Side-chain changes in a minibinder against a Tsukamurella protein

The target was a carboxymuconolactone decarboxylase-like domain-containing protein from Tsukamurella, and the binder was a helical minibinder of 66 residues. Every structure and every effect on binding described here was computed, not measured.

Target sequence: MTPRVTPGGLRQLGPINYAIARIGAKAIRADDMHLFSTLGRTKRLFVGWLGYSGMLMPFGALKRSESETVIVRVAYLRGSDYELGHHRRIGARAGLTEAQFERIFDGSGWDERSAALLDVVTELVDEKAVTDESWARLAAFYDERRLVEIVMLATNYDGLATAIDVLGIQPEKP

Starting design: MTSPDLFRAILHEPDRTLREYGIDPGEVTDRQRRKFWAYVTLTVLMFAELDDEESAELIRELRRAQ

Co-folded model of the target and the binder:
């Protein structure tokens, strides 16, 4: 259970990234936010990654519940306990019900829109490609801007799940 | 302290927030201050438990402060 890269403190992160990580910890009600205190070691690169991720959610075109549907599906498919632990909570506050979480986990959706969304995310994560049929179904519900954002969001969290696993980033203790 | 309370403290009292986390406001440049402010408010918006209305209100507050 030891991470390959230990979470950094003030010296490793520098003052700005340290403050960001400490505020992150406070926002999730934990003593540390291991994702931030690990990635924060990269100085300006971490800031760039955080800005990119923030533009996807909350500043993207998708509603928080839509973004969280994508993120939770990716986290489940990747078996990322770290991502799932945080985004299940965030998703619930954004309006996802326990029944909807079950539909995200089994990939079936609760209406035609969510089913199309989950199918595209599933194919993206499992195959690194999306069929024309699945794409057309999703495109019936979303404009081109949102379609691009869905892909960018899903790939961001898929890659992040890999990074979390490789770096051995551990869940925070409550 | 609620997540909106945390966000508002960061937004309106950035030097106090820096000191709270052991950072002397006099030791940071104006650029570092703006970065601190921007990214810690973003962090709260990304990871705090907020519903859509709470999130939208805090985003409006952020925009007015810019």
């Amino acid at each position: 259970m030891t991470p390959r890269v230990t979470p950094g403190g003030l010296r490793q992160l520098g003052p700005i990234n340290y403050a960001i990580a400490r505020i992150g910890a406070k926002a999730i009600r934990a003593d540390d936010m291991h994702l931030f205190s690990t990635l924060g070691r990269t100085k300006r690169l971490f800031v760039g990654w955080l800005g990119y991720s923030g533009m996807l959610m909350p500043f993207g075109a998708l509603k928080r519940s839509e973004s969280e549907t994508v993120i939770v599906r990716v986290a489940y498919l990747r078996g990322s306990d770290y991502e799932l632990g945080h985004h299940r909570r965030i998703g619930a506050r954004a309006g996802l019900t326990e029944a909807q979480f079950e539909r995200i986990f089994d990939g079936s959706g609760w209406d035609e829109r969510s089913a199309a969304l989950l199918d595209v995310v599933t194919e993206l994560v499992d195959e690194k490609a999306v069929t024309d049929e699945s794409w057309a179904r999703l495109a019936a519900f979303y404009d081109e801007r949102r379609l691009v954002e869905i892909v960018m969001l899903a790939t961001n969290y898929d890659g992040l799940a890999t990074a979390i696993d490789v770096l051995g980033i551990q869940p925070e203790k409550p | 302290m609620t997540s909106p309370d945390l966000f508002r403290a960061i937004l309106h009292e950035p030097d106090r927030t820096l000191r709270e986390y052991g950072i002397d406001p006099g030791e940071v440049t104006d650029r570092q201050r703006r970065k601190f402010w921007a990214y810690v408010t973003l962090t709260v918006l990304m990871f705090a438990e907020l519903d859509d209305e709470e999130s939208a209100e805090l985003i409006r507050e952020l925009r007015r402060a810019q």

The starting design lay against the target mainly through its third helix. Along it, binder Phe36, Tyr39 and Val40 met the target helix bearing Ala19, Ile20 and Ile23. Binder Leu42, Leu45 and Met46 covered a largely nonpolar patch around target Leu50, Gly54, Pro58 and Phe59, while binder Thr43 and Phe47 touched the target's Phe36. The first two helices added contacts around target Ile23 and Lys26. Beyond the third helix, binder Glu49, Asp51 and Glu54 formed salt bridges with target Arg89 or Arg93.

1. Bearing the mutation of threonine 43 to tryptophan, the binder was predicted to bind far less strongly than the starting design. Thr43, on the third helix, had rested against target Phe36, and with tryptophan the binder could not be placed reliably. The large indole ring probably needed more room than the middle of the interface offered. The mutation was dropped.

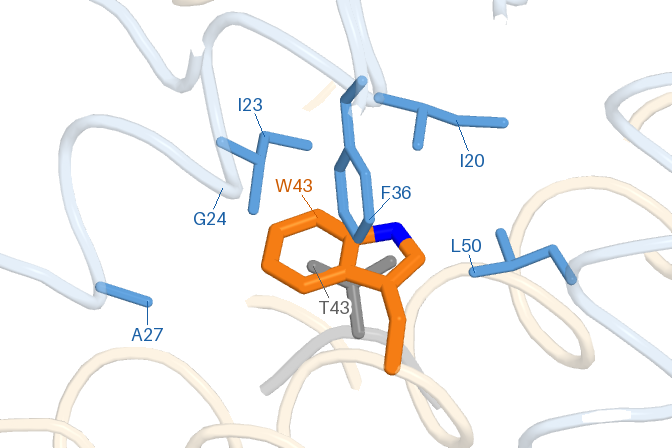
Threonine 43 to tryptophan, with the old side chain in gray, the new one in orange, and target residues including Ile23, Phe36 and Leu50 in blue. Throughout, dashed lines are the polar contacts of just the one model drawn; the description keeps to bonds found in a majority of the models.

2. The computed consequence of changing glutamate 49 to alanine was greatly weakened binding. From the loop after the third helix, Glu49 had lain against target Arg89 and Arg93 and formed a salt bridge with Arg89. The alanine design had no dependable binding arrangement, plausibly because a methyl group cannot offset the arginines' positive charge. Glutamate stayed.

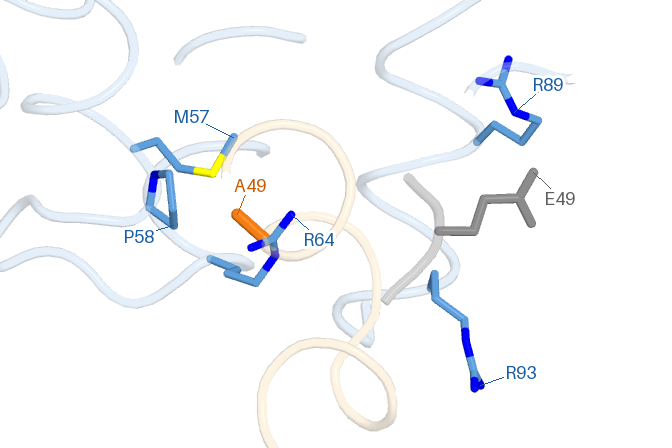
Glutamate 49 to alanine, overlaid on the earlier design's pose, with target Arg64, Arg89 and Arg93.

3. Given leucine 42 to isoleucine, binding was expected to be essentially unaltered. Both isomers reached from the third helix to target Leu50, Gly54 and Phe59, suggesting that this patch accepted either branching pattern. Contacts shifted elsewhere: for example, binder Phe47 gained target Ile28, while binder Ile10 lost target Ile23. The starting design remained the best design so far.

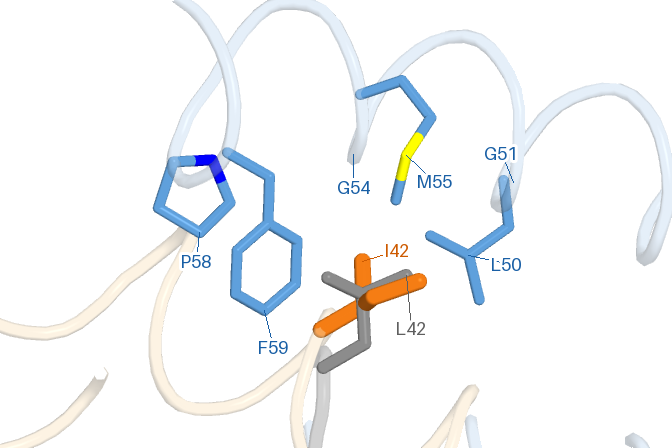
Leucine 42 to isoleucine, with target Leu50, Gly54 and Phe59.

4. Predicted binding after mutating glutamate 49 to histidine was much weaker. Where glutamate had paired with target Arg89, histidine left the binder's position uncertain. Histidine is polar and larger than alanine but usually uncharged, so the two results together pointed to a need for negative charge. The mutation was discarded.

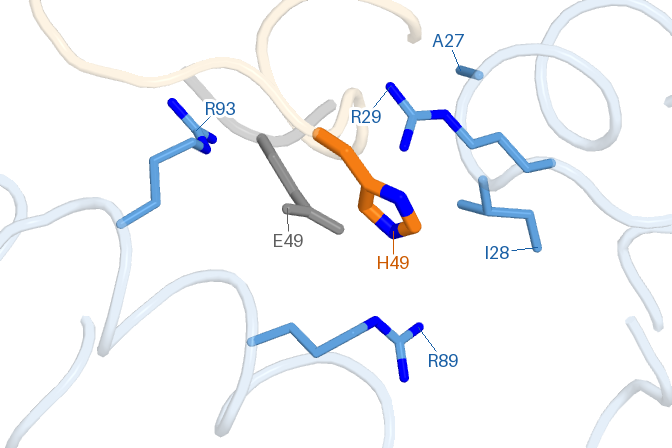
Glutamate 49 to histidine, with target Arg29, Arg89 and Arg93.

5. With isoleucine 10 changed to methionine, the binder was modelled as binding far less strongly. Ile10, on the first helix, had touched target Ile23, and the new design gave no trustworthy placement. That contact alone did not explain so large a loss, since both side chains are hydrophobic. Isoleucine was retained.

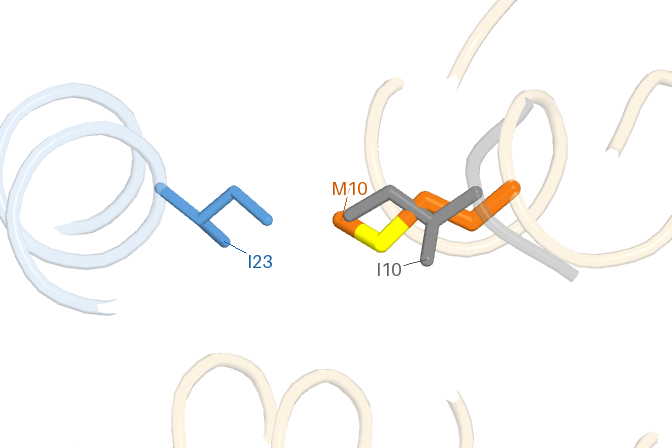
Isoleucine 10 to methionine, beside target Ile23.

6. The predicted consequence of tyrosine 21 to arginine was sharply weakened binding. Tyr21, on the second helix, had leaned on target Arg22 and Ile23, whereas the arginine design found no convincing fit. A positive charge was probably unwelcome beside target Arg22 and Lys26, and a poor partner for nonpolar Ile23. This design was set aside.

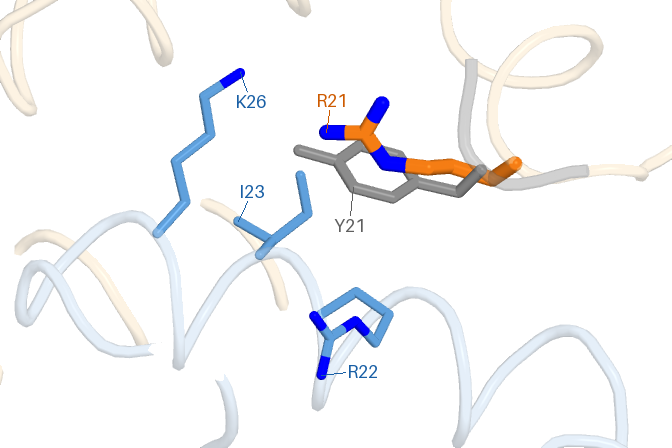
Tyrosine 21 to arginine, overlaid on the earlier design's pose, with target Arg22, Ile23 and Lys26.

7. Given phenylalanine 36 to leucine, the model expected about the same binding. On the binder's third helix, the phenylalanine had touched target Ala19, and leucine reached both Ala19 and Ile16. Elsewhere, binder Tyr21 gained target Lys26, and binder Asp52 formed a hydrogen bond to the backbone of target Arg64. The aromatic ring seemed dispensable, but the extra contacts brought no clear benefit, and leucine was not kept.

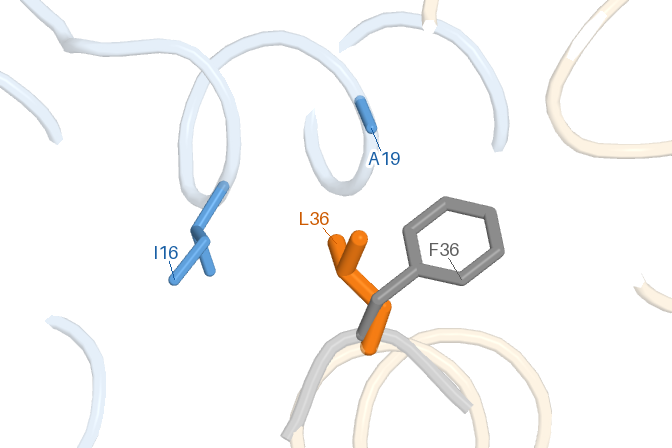
Phenylalanine 36 to leucine, with target Ile16 and Ala19.

8. Computed binding after leucine 45 to glycine was far weaker. Leu45, on the third helix, had covered target Pro58 and Phe59 and made a backbone hydrogen bond to Arg64. With glycine, the complex could not be modelled with confidence. Glycine removed that nonpolar cover and may also have loosened the helix. Leucine stayed.

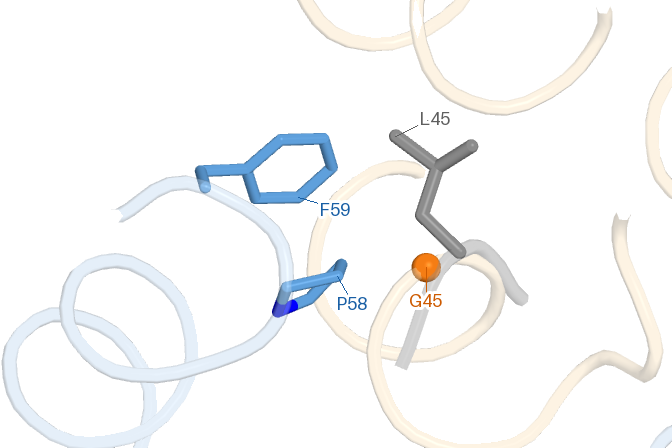
Leucine 45 to glycine, with target Pro58 and Phe59.

9. Bearing tyrosine 21 to leucine, the binder was predicted to bind more strongly. Leucine kept the contacts with target Arg22 and Ile23 and added Ala19, although binder Tyr39 lost target Gly51. A compact, uncharged side chain apparently suited this face of the target helix better than either the phenol ring or arginine. This became the best design so far.

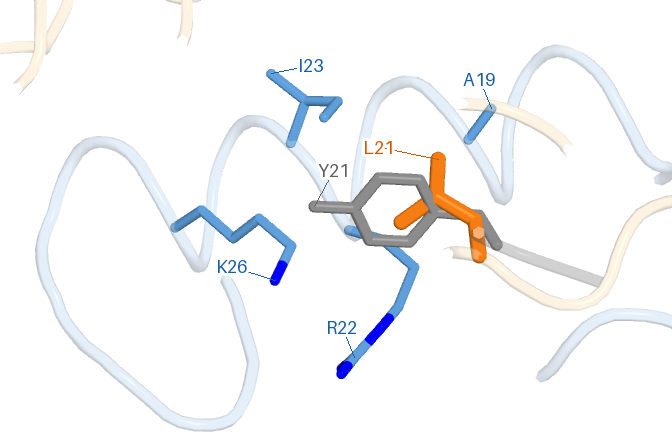
Tyrosine 21 to leucine, with target Ala19, Arg22, Ile23 and Lys26.

10. The modelled consequence of phenylalanine 47 to tyrosine was strengthened binding. Near the end of the third helix, both rings lay against target Met33 and Phe36, so the contacts did not explain the gain. Tyrosine's hydroxyl may have suited a partly polar environment, but no new hydrogen bond to the target appeared. Tyr47 was carried forward with Leu21.

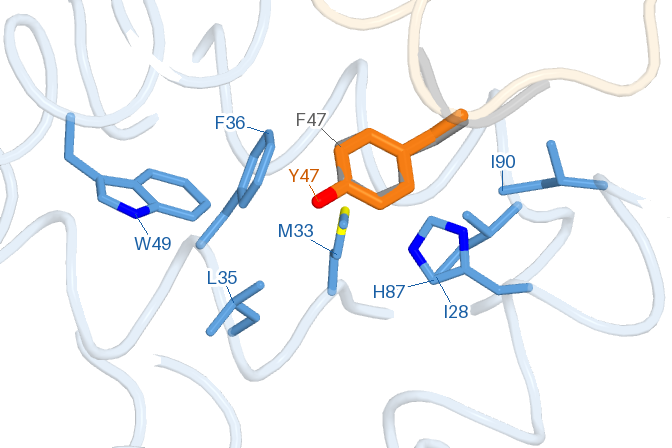
Phenylalanine 47 to tyrosine, with target Met33, Phe36, Trp49 and His87.

11. Given phenylalanine 36 to isoleucine, binding was expected to improve. Isoleucine kept target Ala19 and added Ile16. Binder Ile23, Val28 and Val40 also gained target Tyr18, Pro15 and Ala19, respectively, while binder Leu6 lost target Ile23. Leucine at position 36 had touched the same residues without benefit, so isoleucine's branching close to the backbone may have seated the helix better, though the two were tried in different backgrounds. Ile36 joined the best design so far.

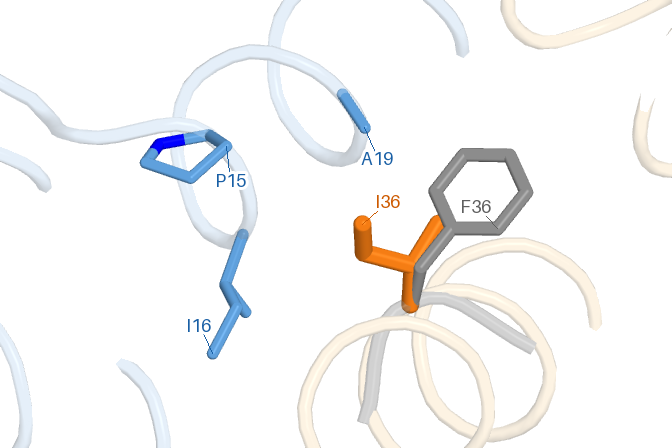
Phenylalanine 36 to isoleucine, with target Pro15, Ile16 and Ala19.

12. Binding after leucine 42 to serine was predicted to be much weaker. Leucine had spanned target Leu50, Gly54 and Phe59, whereas serine only grazed Phe59. Since isoleucine had been tolerated, this patch probably required nonpolar bulk that a short, polar side chain could not supply. The mutation was dropped.

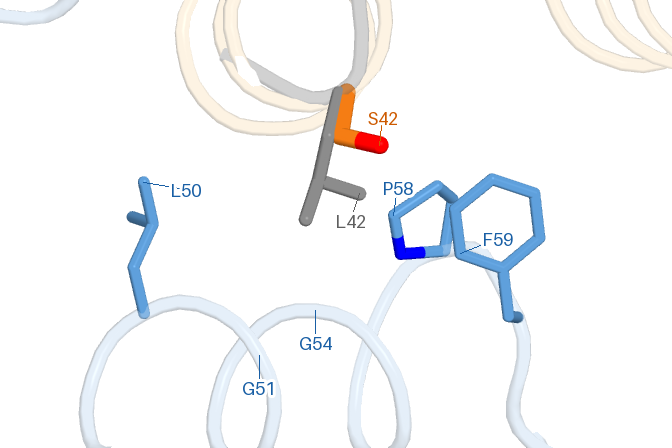
Leucine 42 to serine, with target Leu50, Gly54 and Phe59.

13. With valine 40 mutated to glycine, the binder was computed to bind more strongly. Valine had pressed against target Ala19, Ile20 and Ile23, while glycine merely brushed the two isoleucines. Binder Leu6 gained target Ala27, and binder Met46 made a backbone hydrogen bond to target Arg64 as binder Ser55 lost its hold on that arginine. Glycine usually costs helix stability, but removing the side chain may have let the third helix settle more comfortably on the target. Gly40 was kept.

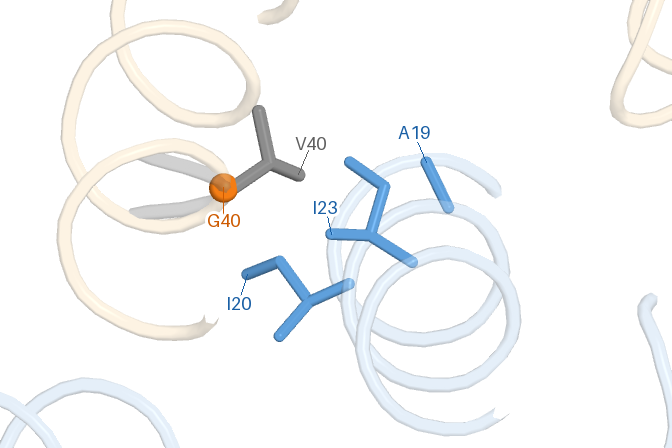
Valine 40 to glycine, with target Ala19, Ile20 and Ile23.

14. The predicted consequence of leucine 18 to phenylalanine was roughly preserved binding. Leu18, on the second helix, had only skimmed target Ala19, and phenylalanine made no consistent contact with the target. Binder Ile23 gained target Pro15, while binder Leu21 lost target Ala19. The position seemed too peripheral for a larger side chain to help, and leucine stayed.

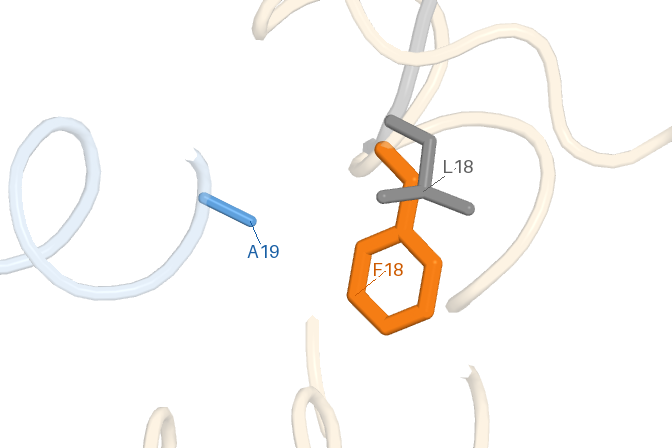
Leucine 18 to phenylalanine, with target Ala19.

15. Given valine 28 to isoleucine, the model expected little change in binding. From the loop before the third helix, either residue touched target Pro15. The extra carbon found no new partner, which may explain why it added nothing. The best design so far kept valine.

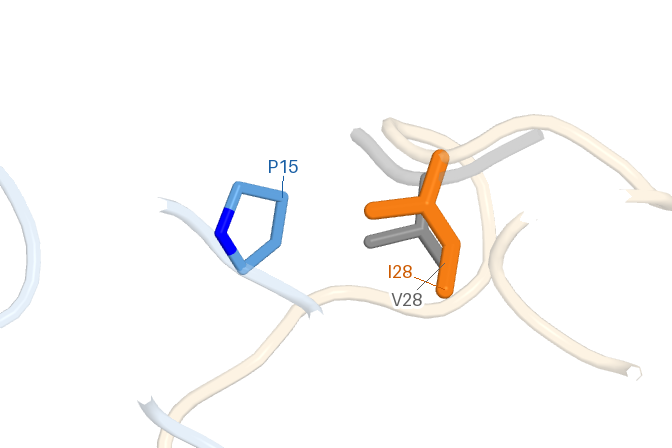
Valine 28 to isoleucine, beside target Pro15.

16. Modelled binding after glutamate 49 to aspartate was about the same. The shorter acid exchanged the salt bridge to target Arg89 for bridges to Arg29 and Arg93. Binder Tyr47 gained a backbone hydrogen bond to target Arg89 and binder Ala48 touched target Ala27, while binder Met46 lost its bond to target Arg64. Set beside alanine and histidine, this suggested that negative charge mattered more than the particular arginine engaged. Glutamate was retained.

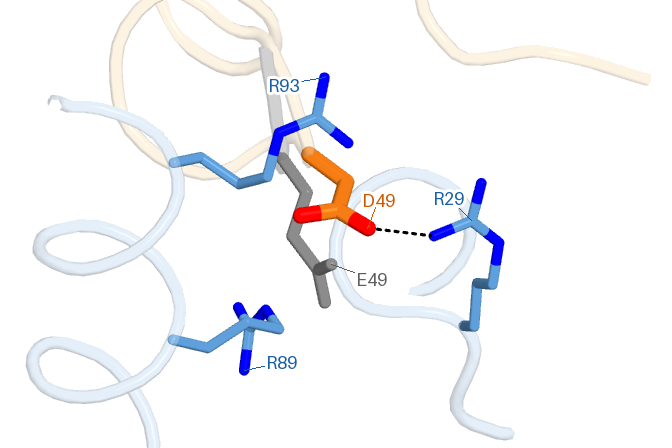
Glutamate 49 to aspartate, with target Arg29, Arg89 and Arg93.

17. Bearing threonine 43 to valine, the binder was predicted to bind with nearly unchanged strength. In the best design so far, threonine touched target Ile23 and Phe36, and valine kept both and added Leu50. Valine has much the same shape without the hydroxyl, so, considering the tryptophan result, size appeared to matter more than polarity. The mutation was not adopted.

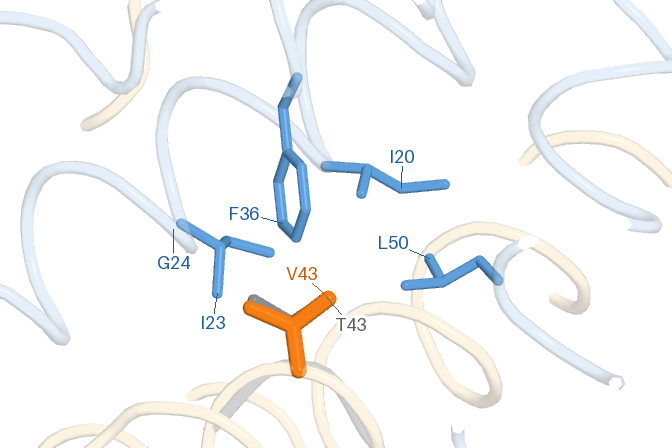
Threonine 43 to valine, with target Ile23, Phe36 and Leu50.

The best design overall was design 13, which combined tyrosine 21 to leucine, phenylalanine 36 to isoleucine, valine 40 to glycine and phenylalanine 47 to tyrosine. Its predicted binding was far stronger than that of the starting design, and its interface was modelled with confidence.

Final design: MTSPDLFRAILHEPDRTLRELGIDPGEVTDRQRRKIWAYGTLTVLMYAELDDEESAELIRELRRAQ

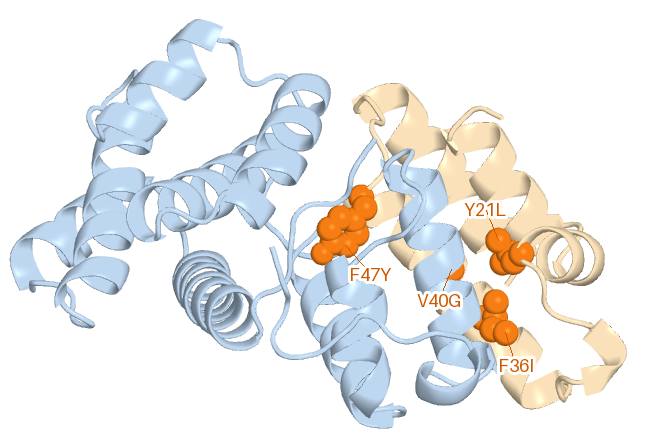
The whole final complex, with the target in pale blue, the binder in pale orange, and the side chains that differ from the start as orange spheres.

Against this target, the predictions favored a largely nonpolar third helix followed by an acidic loop. Binder positions 42 and 45 needed hydrophobic bulk over the patch around target Phe59, with leucine or isoleucine serving at 42 and leucine at 45. Binder position 49 needed glutamate or aspartate to meet the target's arginines, and position 47 did better with tyrosine than with phenylalanine. Facing the target helix from Ile16 to Ile23, the predictions preferred compact binder residues: leucine at 21, isoleucine at 10 and 36, glycine at 40, and threonine or valine at 43. Slightly larger side chains at the peripheral positions 18 and 28 offered no advantage. The binder changes to avoid, by these predictions, were a bulky ring at 43, a positive charge at 21, methionine at 10, loss of the acid at 49, and very small side chains at 42 or 45.